Scientist: The target is a MerR family transcriptional regulator from Bacilli: MHTTDRTIGEAAAHFGLPESTLRYYEKKGLLPGLGRDEAGRRVFSEFHMTLLQVILNLKRTNMPLGSIRQYVEWVVEGEQTTPLRLDMMLKHRQAVLDEIEIMHEALDGIDIKIARYEDRVSGWRKSRTDEENASGEEAAHTSYRKEVHP

The starting nanobody, numbered sequentially along its chain, is: EVQLVESGGGLVQPGGSLTLSCAASGFTSDYNIEAWYRQAPGKKRELVAYIMNDGSTNYMDSVKGRFTISRDNAKNSVYLQMNSLRAEDTAVYYCAKNVFTSRGSYYDYNQYWGQGTLVTVSS

The two are predicted to dock like this:
């Protein structure tokens, strides 16, 4: 075991993941060539740690698992697949950029709602304050149920 | 409904030549990468050659200068011309096609495989 090798527990801790997630990735073909130590425990090399970081970036940007597996298969195949890997990453990059634009548009809509509700809350609080002041001075005279605006 | 059908495998002598064909049907994408893989007995399947959507080609080192991949878009076919065949070229050869497809608002690479054709190089 090399001094830079990690156990599954150390690898999981490094990425903030459950060990079960790393076992699942191995089962799905995303962690090729995991070695075993004398006790039969999984050994994560620097190659595996680097590959895991790439896999997580692809997962976090919604690359389908089948496409991630294809990428990993090309990595194992060797340097001759570099053009294939580049093509996949360029197309994925464009998909991520498209999603960022969608998220910006969605955020704009959320900001509009926030502004509208800030105005409504301000009005609701002012109405309650006015009602409490009026109740303190005119409670013996009349009492009304105030309208709530949706 | 998509299908890849290989043909052209067989028995050849060392130094001989063979042309493999892969006919594609049911594919609607305009963006495609076609490849030939091979698997010899007891070995892992390995990439032999591929042709990118723009027509650029790549080969494993052991077949460079001997094998040529080509595409005929009118016939929806891809070919592997194999010359100067050697015993170590004996394998089942698989056609593969990578297509870039839309999945809702997201894009995906899908890979499709043929059933394989056997090439045996023996005296």
């Amino acid at each position: 075991m090399h001094t830079t090798d990690r156990t599954i527990g150390e690898a999981a801790a490094h990425f903030g993941l459950p060990e079960s997630t790393l076992r699942y990735y191995e089962k799905k073909g995303l962690l090729p060539g995991l070695g075993r130590d004398e006790a039969g425990r999984r050994v994560f090399s620097e190659f595996h740690m680097t590959l895991l970081q790439v896999i997580l970036n692809l997962k976090r940007t919604n690359m389908p698992l089948g496409s991630i597996r294809q990428y990993v298969e090309w990595v194992v195949e060797g340097e001759q697949t570099t053009p294939l890997r580049l093509d996949m990453m360029l197309k994925h990059r464009q998909a991520v950029l498209d999603e960022i634009e969608i998220m910006h548009e969605a955020l704009d809509g959320i900001d509009i709602k926030i502004a509208r509700y800030e105005d409504r809350v301000s009005g609701w609080r002012k109405s309650r304050t006015d009602e409490e002041n009026a109740s303190g001075e005119e409670a013996a005279h009349t009492s009304y149920r105030k309208e709530v605006h949706p | 409904e998509v299908q890849l059908v290989e043909s052209g495998g067989g028995l050849v002598q060392p130094g001989g030549s063979l042309t493999l064909s892969c006919a594609a049907s049911g594919f609607t994408s305009d963006y495609n990468i076609e490849a030939w893989y091979r698997q010899a007995p007891g070995k892992k399947r390995e990439l032999v050659a591929y042709i990118m959507n723009d027509g650029s080609t790549n080969y494993m080192d052991s077949v460079k200068g001997r094998f040529t991949i080509s595409r005929d878009n009118a016939k929806n076919s891809v070919y592997l011309q194999m010359n100067s065949l050697r015993a170590e070229d004996t394998a089942v050869y698989y056609c593969a096609k990578n297509v870039f497809t839309s999945r809702g608002s997201y894009y995906d690479y899908n890979q499709y495989w043929g059933q394989g054709t056997l090439v045996t190089v023996s005296s």

How does it sit?

Colleague: Mostly against helices. Its CDR1 and CDR2 cover the target around Leu84 and Asp87, while CDR3 reaches Gln70, Lys91 and the loop at Pro64. Every structure and outcome here is computed rather than measured.

Scientist: Binder Asn53 has no steady contact, and Phe100 rests on target Lys91. Does the N53E/F100W mutant hold on more tightly?

Colleague: Seemingly not; its predicted grip loosens. Both new side chains meet Lys91, Glu53 through a salt bridge, but Glu53 also nears target Asp87, which may repel it. Binder Asp108 loses its contacts too.

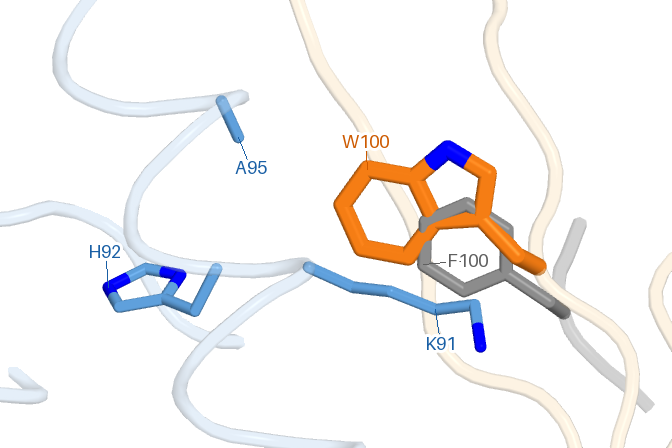
F100W beside target Lys91, His92 and Ala95, with the old side chain gray, the new one orange and target residues blue. Here and below, any dashes link polar atoms that lie close in one sampled model; the text follows the consensus of the predictions, so the two can differ.

Scientist: Binder Ile33 touches target Leu84, Tyr106 touches Asn62 and Pro64, and Tyr109 meets Ser67, Asp87, Met88 and Lys91. Is I33N/Y106L/Y109F going to bind worse?

Colleague: Yes, far worse in the prediction, with no reliable placement. Losing Ile33's hydrophobic contact or Tyr109's hydrogen bond to Asp87 could contribute.

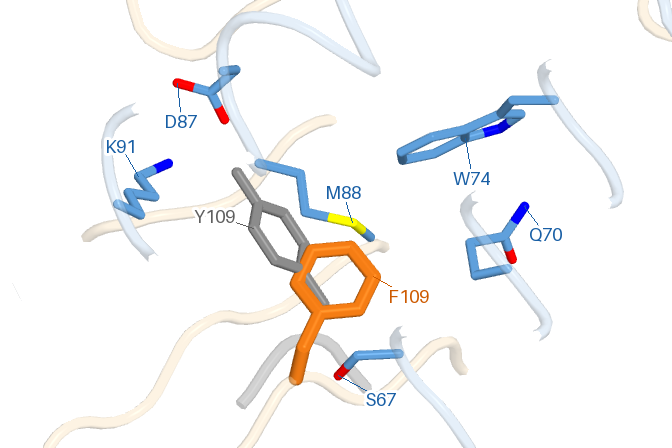
Y109F among target Ser67, Asp87, Met88 and Lys91.

Scientist: Y31R/Y106V/Y109T changes those two tyrosines and binder Tyr31, which contacts target Asp87 and Lys91. Does it push affinity up or down?

Colleague: Sharply down, as modelled, and the pose is uncertain. Removing three aromatic rings probably strips away too much packing surface.

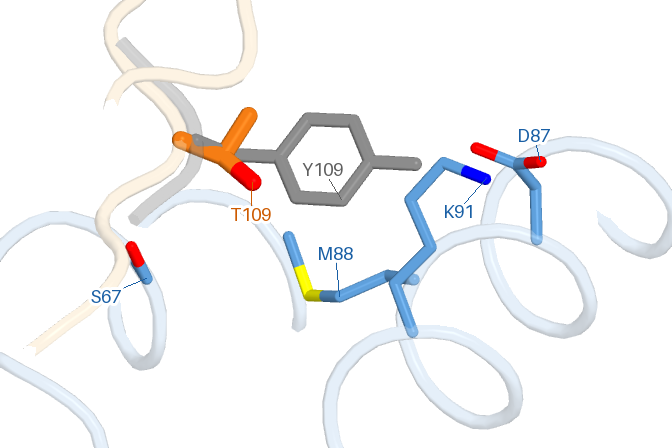
Y109T overlaid on the earlier pose, near target Ser67, Asp87, Met88 and Lys91.

Scientist: F100G/Y106R replaces the rings lying against target Lys91 and Pro64. Claim: it binds better than the working design. Agree or disagree?

Colleague: Disagree; it is predicted to bind far worse, with no dependable pose. Glycine removes the side chain and may make CDR3 too flexible, though this pair cannot separate the replacements.

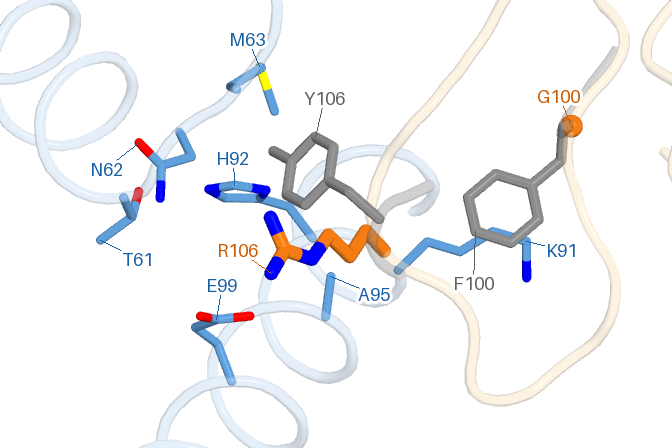
F100G/Y106R overlaid on the earlier pose, near target Asn62, Lys91 and Glu99.

Scientist: Binder Tyr50 bonds to target Gln80's backbone and covers Pro83 and Leu84. Binder Arg103 has no steady partner, and Asp108 meets target Pro64 and Ser67. Does Y50S/R103M/D108Q hold more tightly?

Colleague: Seemingly not; the computed grip loosens. Ser50 only grazes Leu84, Gln108 hardly reaches Ser67, and Met103 finds no partner. Serine is probably too short to stand in for the ring.

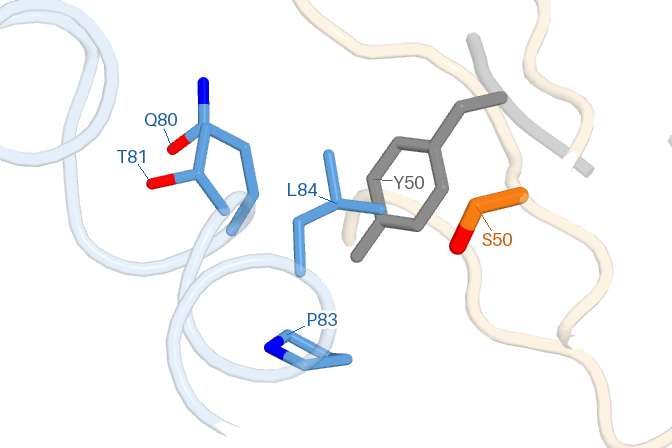
Y50S beside target Gln80, Pro83 and Leu84.

Scientist: R103W/Y106N changes that free arginine and the tyrosine on target Asn62 and Pro64. Will it bind worse?

Colleague: Yes, worse, by prediction. The pose is too uncertain for contacts to explain why.

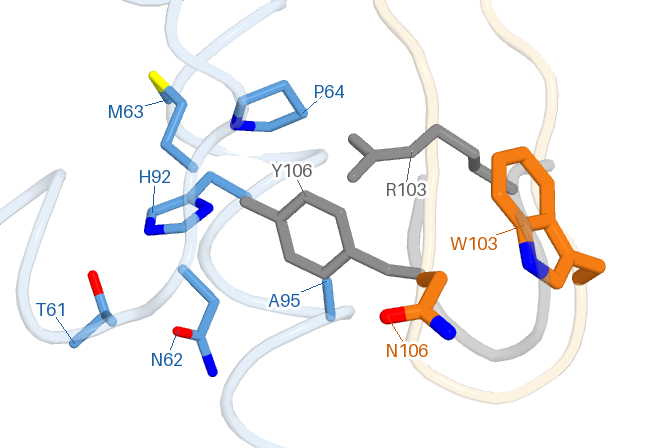
R103W/Y106N near target Asn62, Pro64 and Ala95.

Scientist: Binder Asn58 just brushes target Gln80 and Pro83, and Tyr106 still lies on the target loop. Which way does N58S/Y106R move affinity?

Colleague: Neither way, the predictions suggest, so the start remains the working design. Ser58 grazes Gln80, and Arg106 has no steady contact. New backbone hydrogen bonds to Gln80 may offset the contacts lost at binder positions 106 and 108.

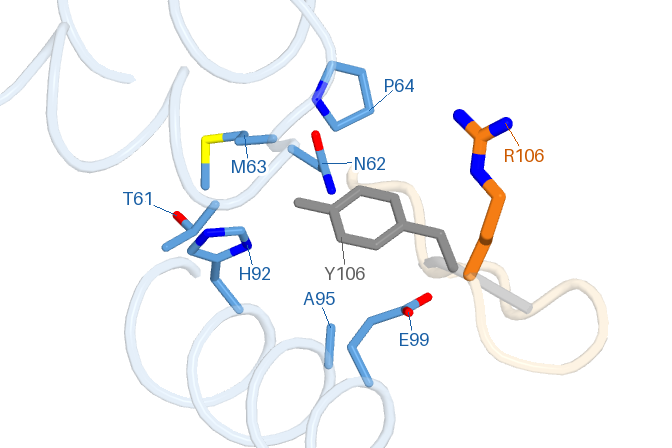
Y106R near target Asn62, Pro64 and Glu99.

Scientist: Y106R/Q111R replaces the same tyrosine and binder Gln111, which hydrogen-bonds to target Gln70. Claim: this mutant binds better. Agree?

Colleague: Agree, it is predicted to bind better and becomes the working design. Arg111 keeps that bond and adds salt bridges to target Glu73 and Glu77, while binder Tyr37 also engages Glu77. Arg106 again lacks a steady partner, so the likely gain is positive charge meeting an acidic helix face.

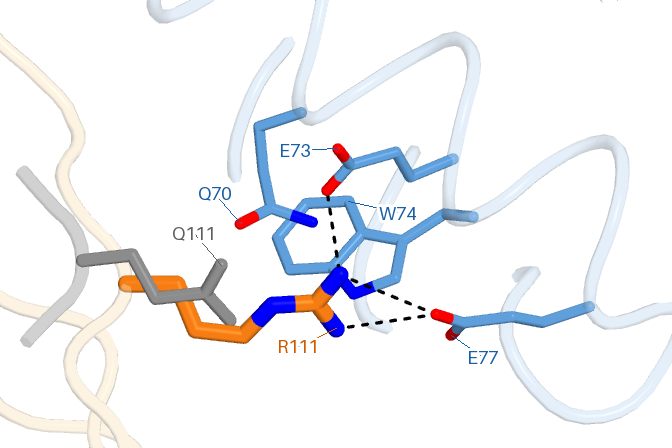
Q111R beside target Gln70, Glu73 and Glu77.

Scientist: Binder Asn98 now touches target Gln70 and Trp74, and Phe100 still leans on Lys91. Does N98T/F100E hold more tightly?

Colleague: Seemingly yes, as modelled, and both replacements carry forward. Thr98 bonds to and presses against Gln70, while Glu100 forms a salt bridge with Lys91, plausibly a better match for lysine than a ring. Binder Arg103 and Arg106 also reach the target loop.

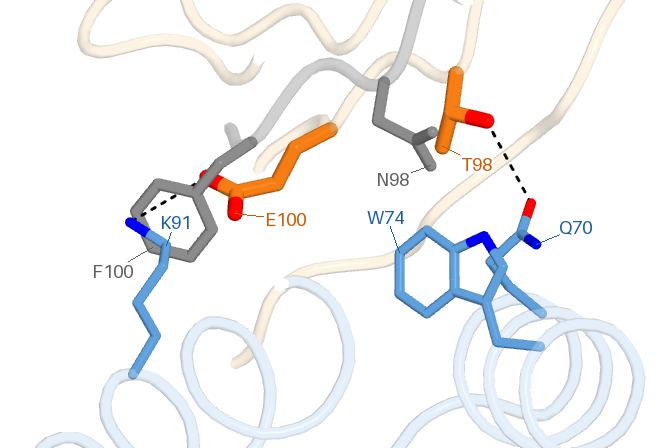
N98T/F100E beside target Gln70, Trp74 and Lys91.

Scientist: Binder Tyr107 contacts target Ser67 and Lys91, and Arg111 pairs with the two glutamates. Is Y107N/R111Q going to bind worse?

Colleague: No, about equally in the prediction, so the working design stays. Both new residues make only faint contact, but binder Arg106 and Asp108 gain hydrogen bonds to target Asn62 and Ser67, perhaps compensating for the lost salt bridges.

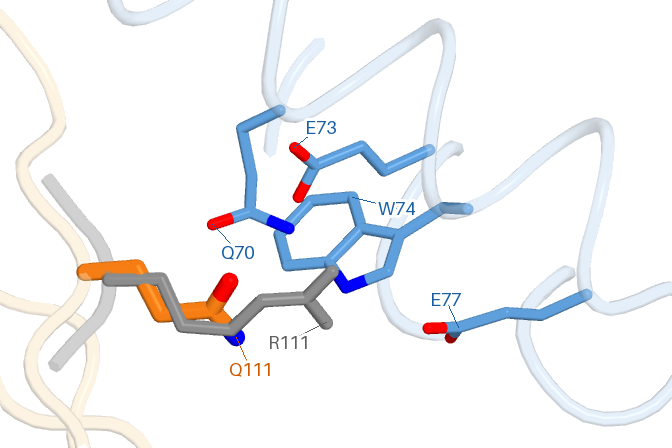
R111Q beside target Gln70, Glu73 and Glu77.

Scientist: Binder Tyr50 lies on target Gln80 and Leu84. Arg106 now spans the target loop and Ala95, with a salt bridge to Glu99. Does Y50S/R106L send affinity up or down?

Colleague: Far down, by computation, and no trustworthy pose emerges. Leucine cannot keep the salt bridge and serine lacks the ring, so two separate patches probably weaken together.

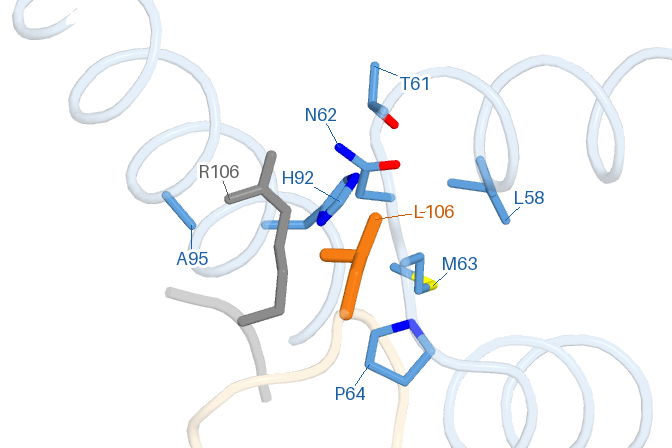
R106L overlaid on the earlier pose, near target Thr61, Asn62, Pro64 and Ala95.

Scientist: Y50Q/R106F/Y109F changes those two positions plus binder Tyr109, now against target Ser67, Gln70, Trp74 and Met88. Claim: it binds better. Agree?

Colleague: Disagree; predicted binding is far worse, with no settled placement. Phe109 keeps a ring, so I suspect the lost ring at 50 or charge at 106, but the missing hydroxyl could matter too.

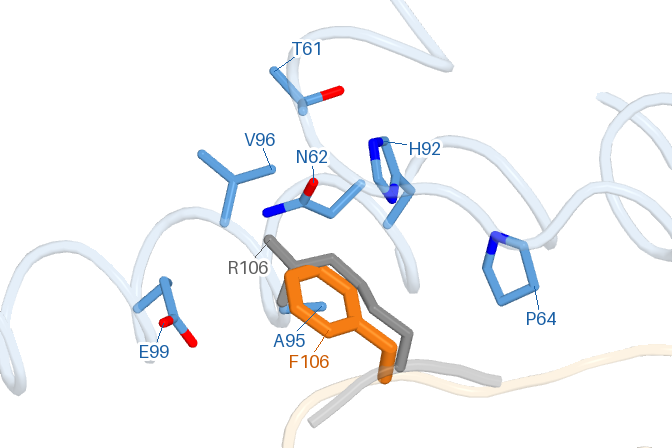
R106F near target Asn62, Pro64, Ala95 and Glu99.

Scientist: Binder Asp108 bonds to the backbone of target Gly66 and Ser67, Tyr107 touches Ser67 and Lys91, and Arg111 has its salt bridges. Does Y107S/D108N/R111I hold more tightly?

Colleague: Seemingly not; the modelled grip loosens greatly and the pose is unreliable. Isoleucine may suit the target's glutamates poorly, offering neither arginine's charge nor glutamine's polarity.

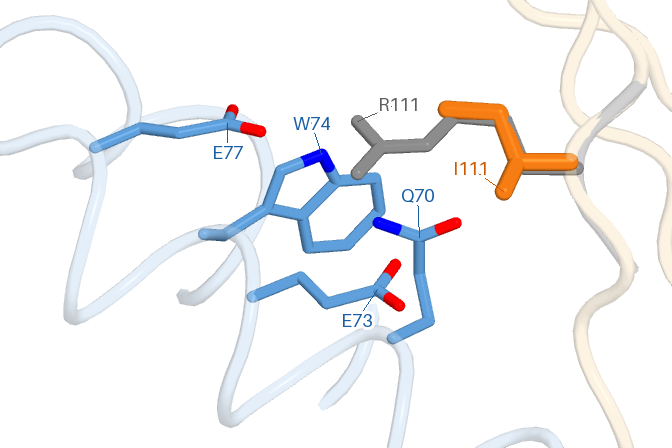
R111I overlaid on the earlier pose, beside target Gln70, Glu73 and Glu77.

Scientist: T98N/R106Y/R111Q restores starting residues where the binder touches target Gln70, the loop and the glutamates. Will it bind worse?

Colleague: Yes, it is expected to bind far worse, and no clear pose appears. This is the start with only F100E, which suggests Glu100 needs support from the other replacements.

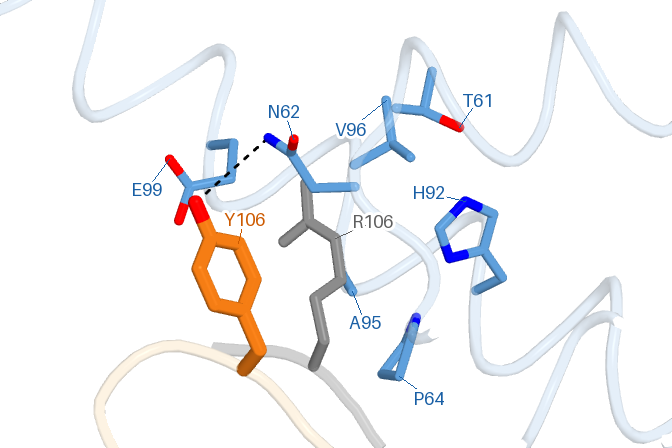
R106Y near target Asn62, Pro64, Ala95 and Glu99.

Scientist: Binder Thr98 hydrogen-bonds to target Gln70, which Arg111 also touches. I'd welcome your opinion on whether T98L/R111I pushes affinity up or down.

Colleague: Steeply down, in the prediction, leaving the placement uncertain. Two hydrophobic side chains probably leave this polar helix face without hydrogen-bond partners.

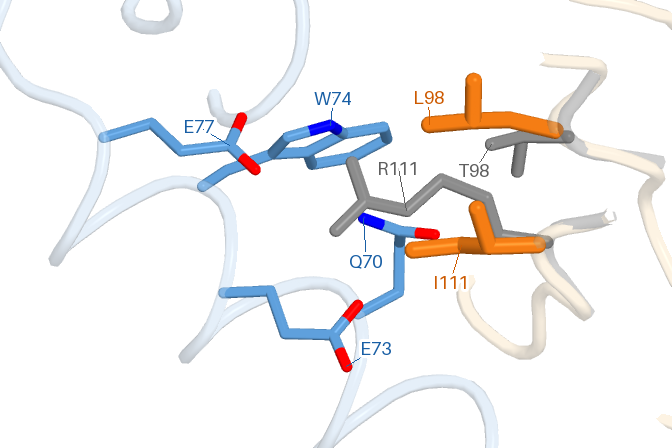
T98L/R111I overlaid on the earlier pose, beside target Gln70, Glu73, Trp74 and Glu77.

Scientist: Binder Ser102 has no steady contact, Tyr107 meets target Ser67 and Lys91, and Asp108 meets Pro64, Gly66 and Ser67. Claim: S102P/Y107Q/D108E binds better. Agree or disagree?

Colleague: Agree, predicted binding improves, and all three are kept. Glu108 lies against Pro64 and Gly66 and bonds to Gly66's backbone, while binder Arg106 gains a bond to target Asn62's backbone. Gln107 only brushes the target. Pro102 makes no steady contact but may stiffen CDR3; the contacts alone don't settle the cause.

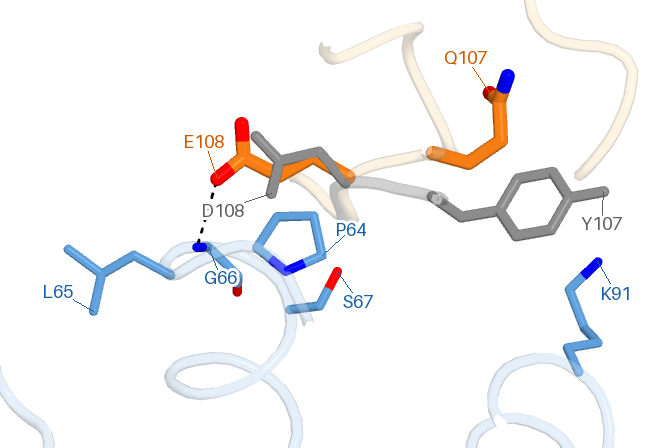
Y107Q/D108E near target Pro64, Gly66, Ser67 and Lys91.

Scientist: Which design comes out best overall?

Colleague: The one carrying N98T/F100E/S102P/Y106R/Y107Q/D108E/Q111R, predicted to bind far better than the start, with a confidently modelled interface: EVQLVESGGGLVQPGGSLTLSCAASGFTSDYNIEAWYRQAPGKKRELVAYIMNDGSTNYMDSVKGRFTISRDNAKNSVYLQMNSLRAEDTAVYYCAKTVETPRGSRQEYNRYWGQGTLVTVSS

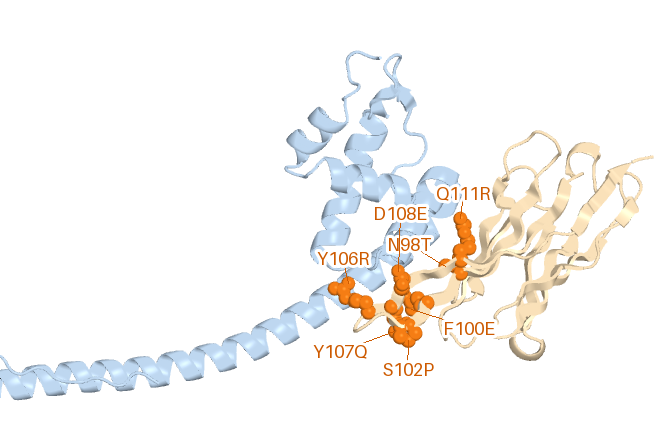
The final complex, with the target pale blue, the binder pale orange and side chains that differ from the start as orange spheres.

Scientist: What does this target want from a binder?

Colleague: The predictions favor hydrophobic packing surrounded by matched charges. Binder Ile33, Tyr50 and Met52 cover target Leu84, and binder Tyr109 lies on target Trp74 and Met88. Around them, arginine at 111 faces target Glu73 and Glu77, arginine at 106 reaches Glu99 and the loop backbone, and glutamate at 100 meets Lys91. A small polar residue at 98 suits target Gln70, and an acidic one at 108 suits the backbone at Gly66.

They disfavor hydrophobic replacements for those arginines, and every mutant losing Tyr50 or Tyr109 fares worse, whereas Tyr107 can give way to an amide. Since the replacements all come in groups, these preferences are inferences and may depend on their neighbours.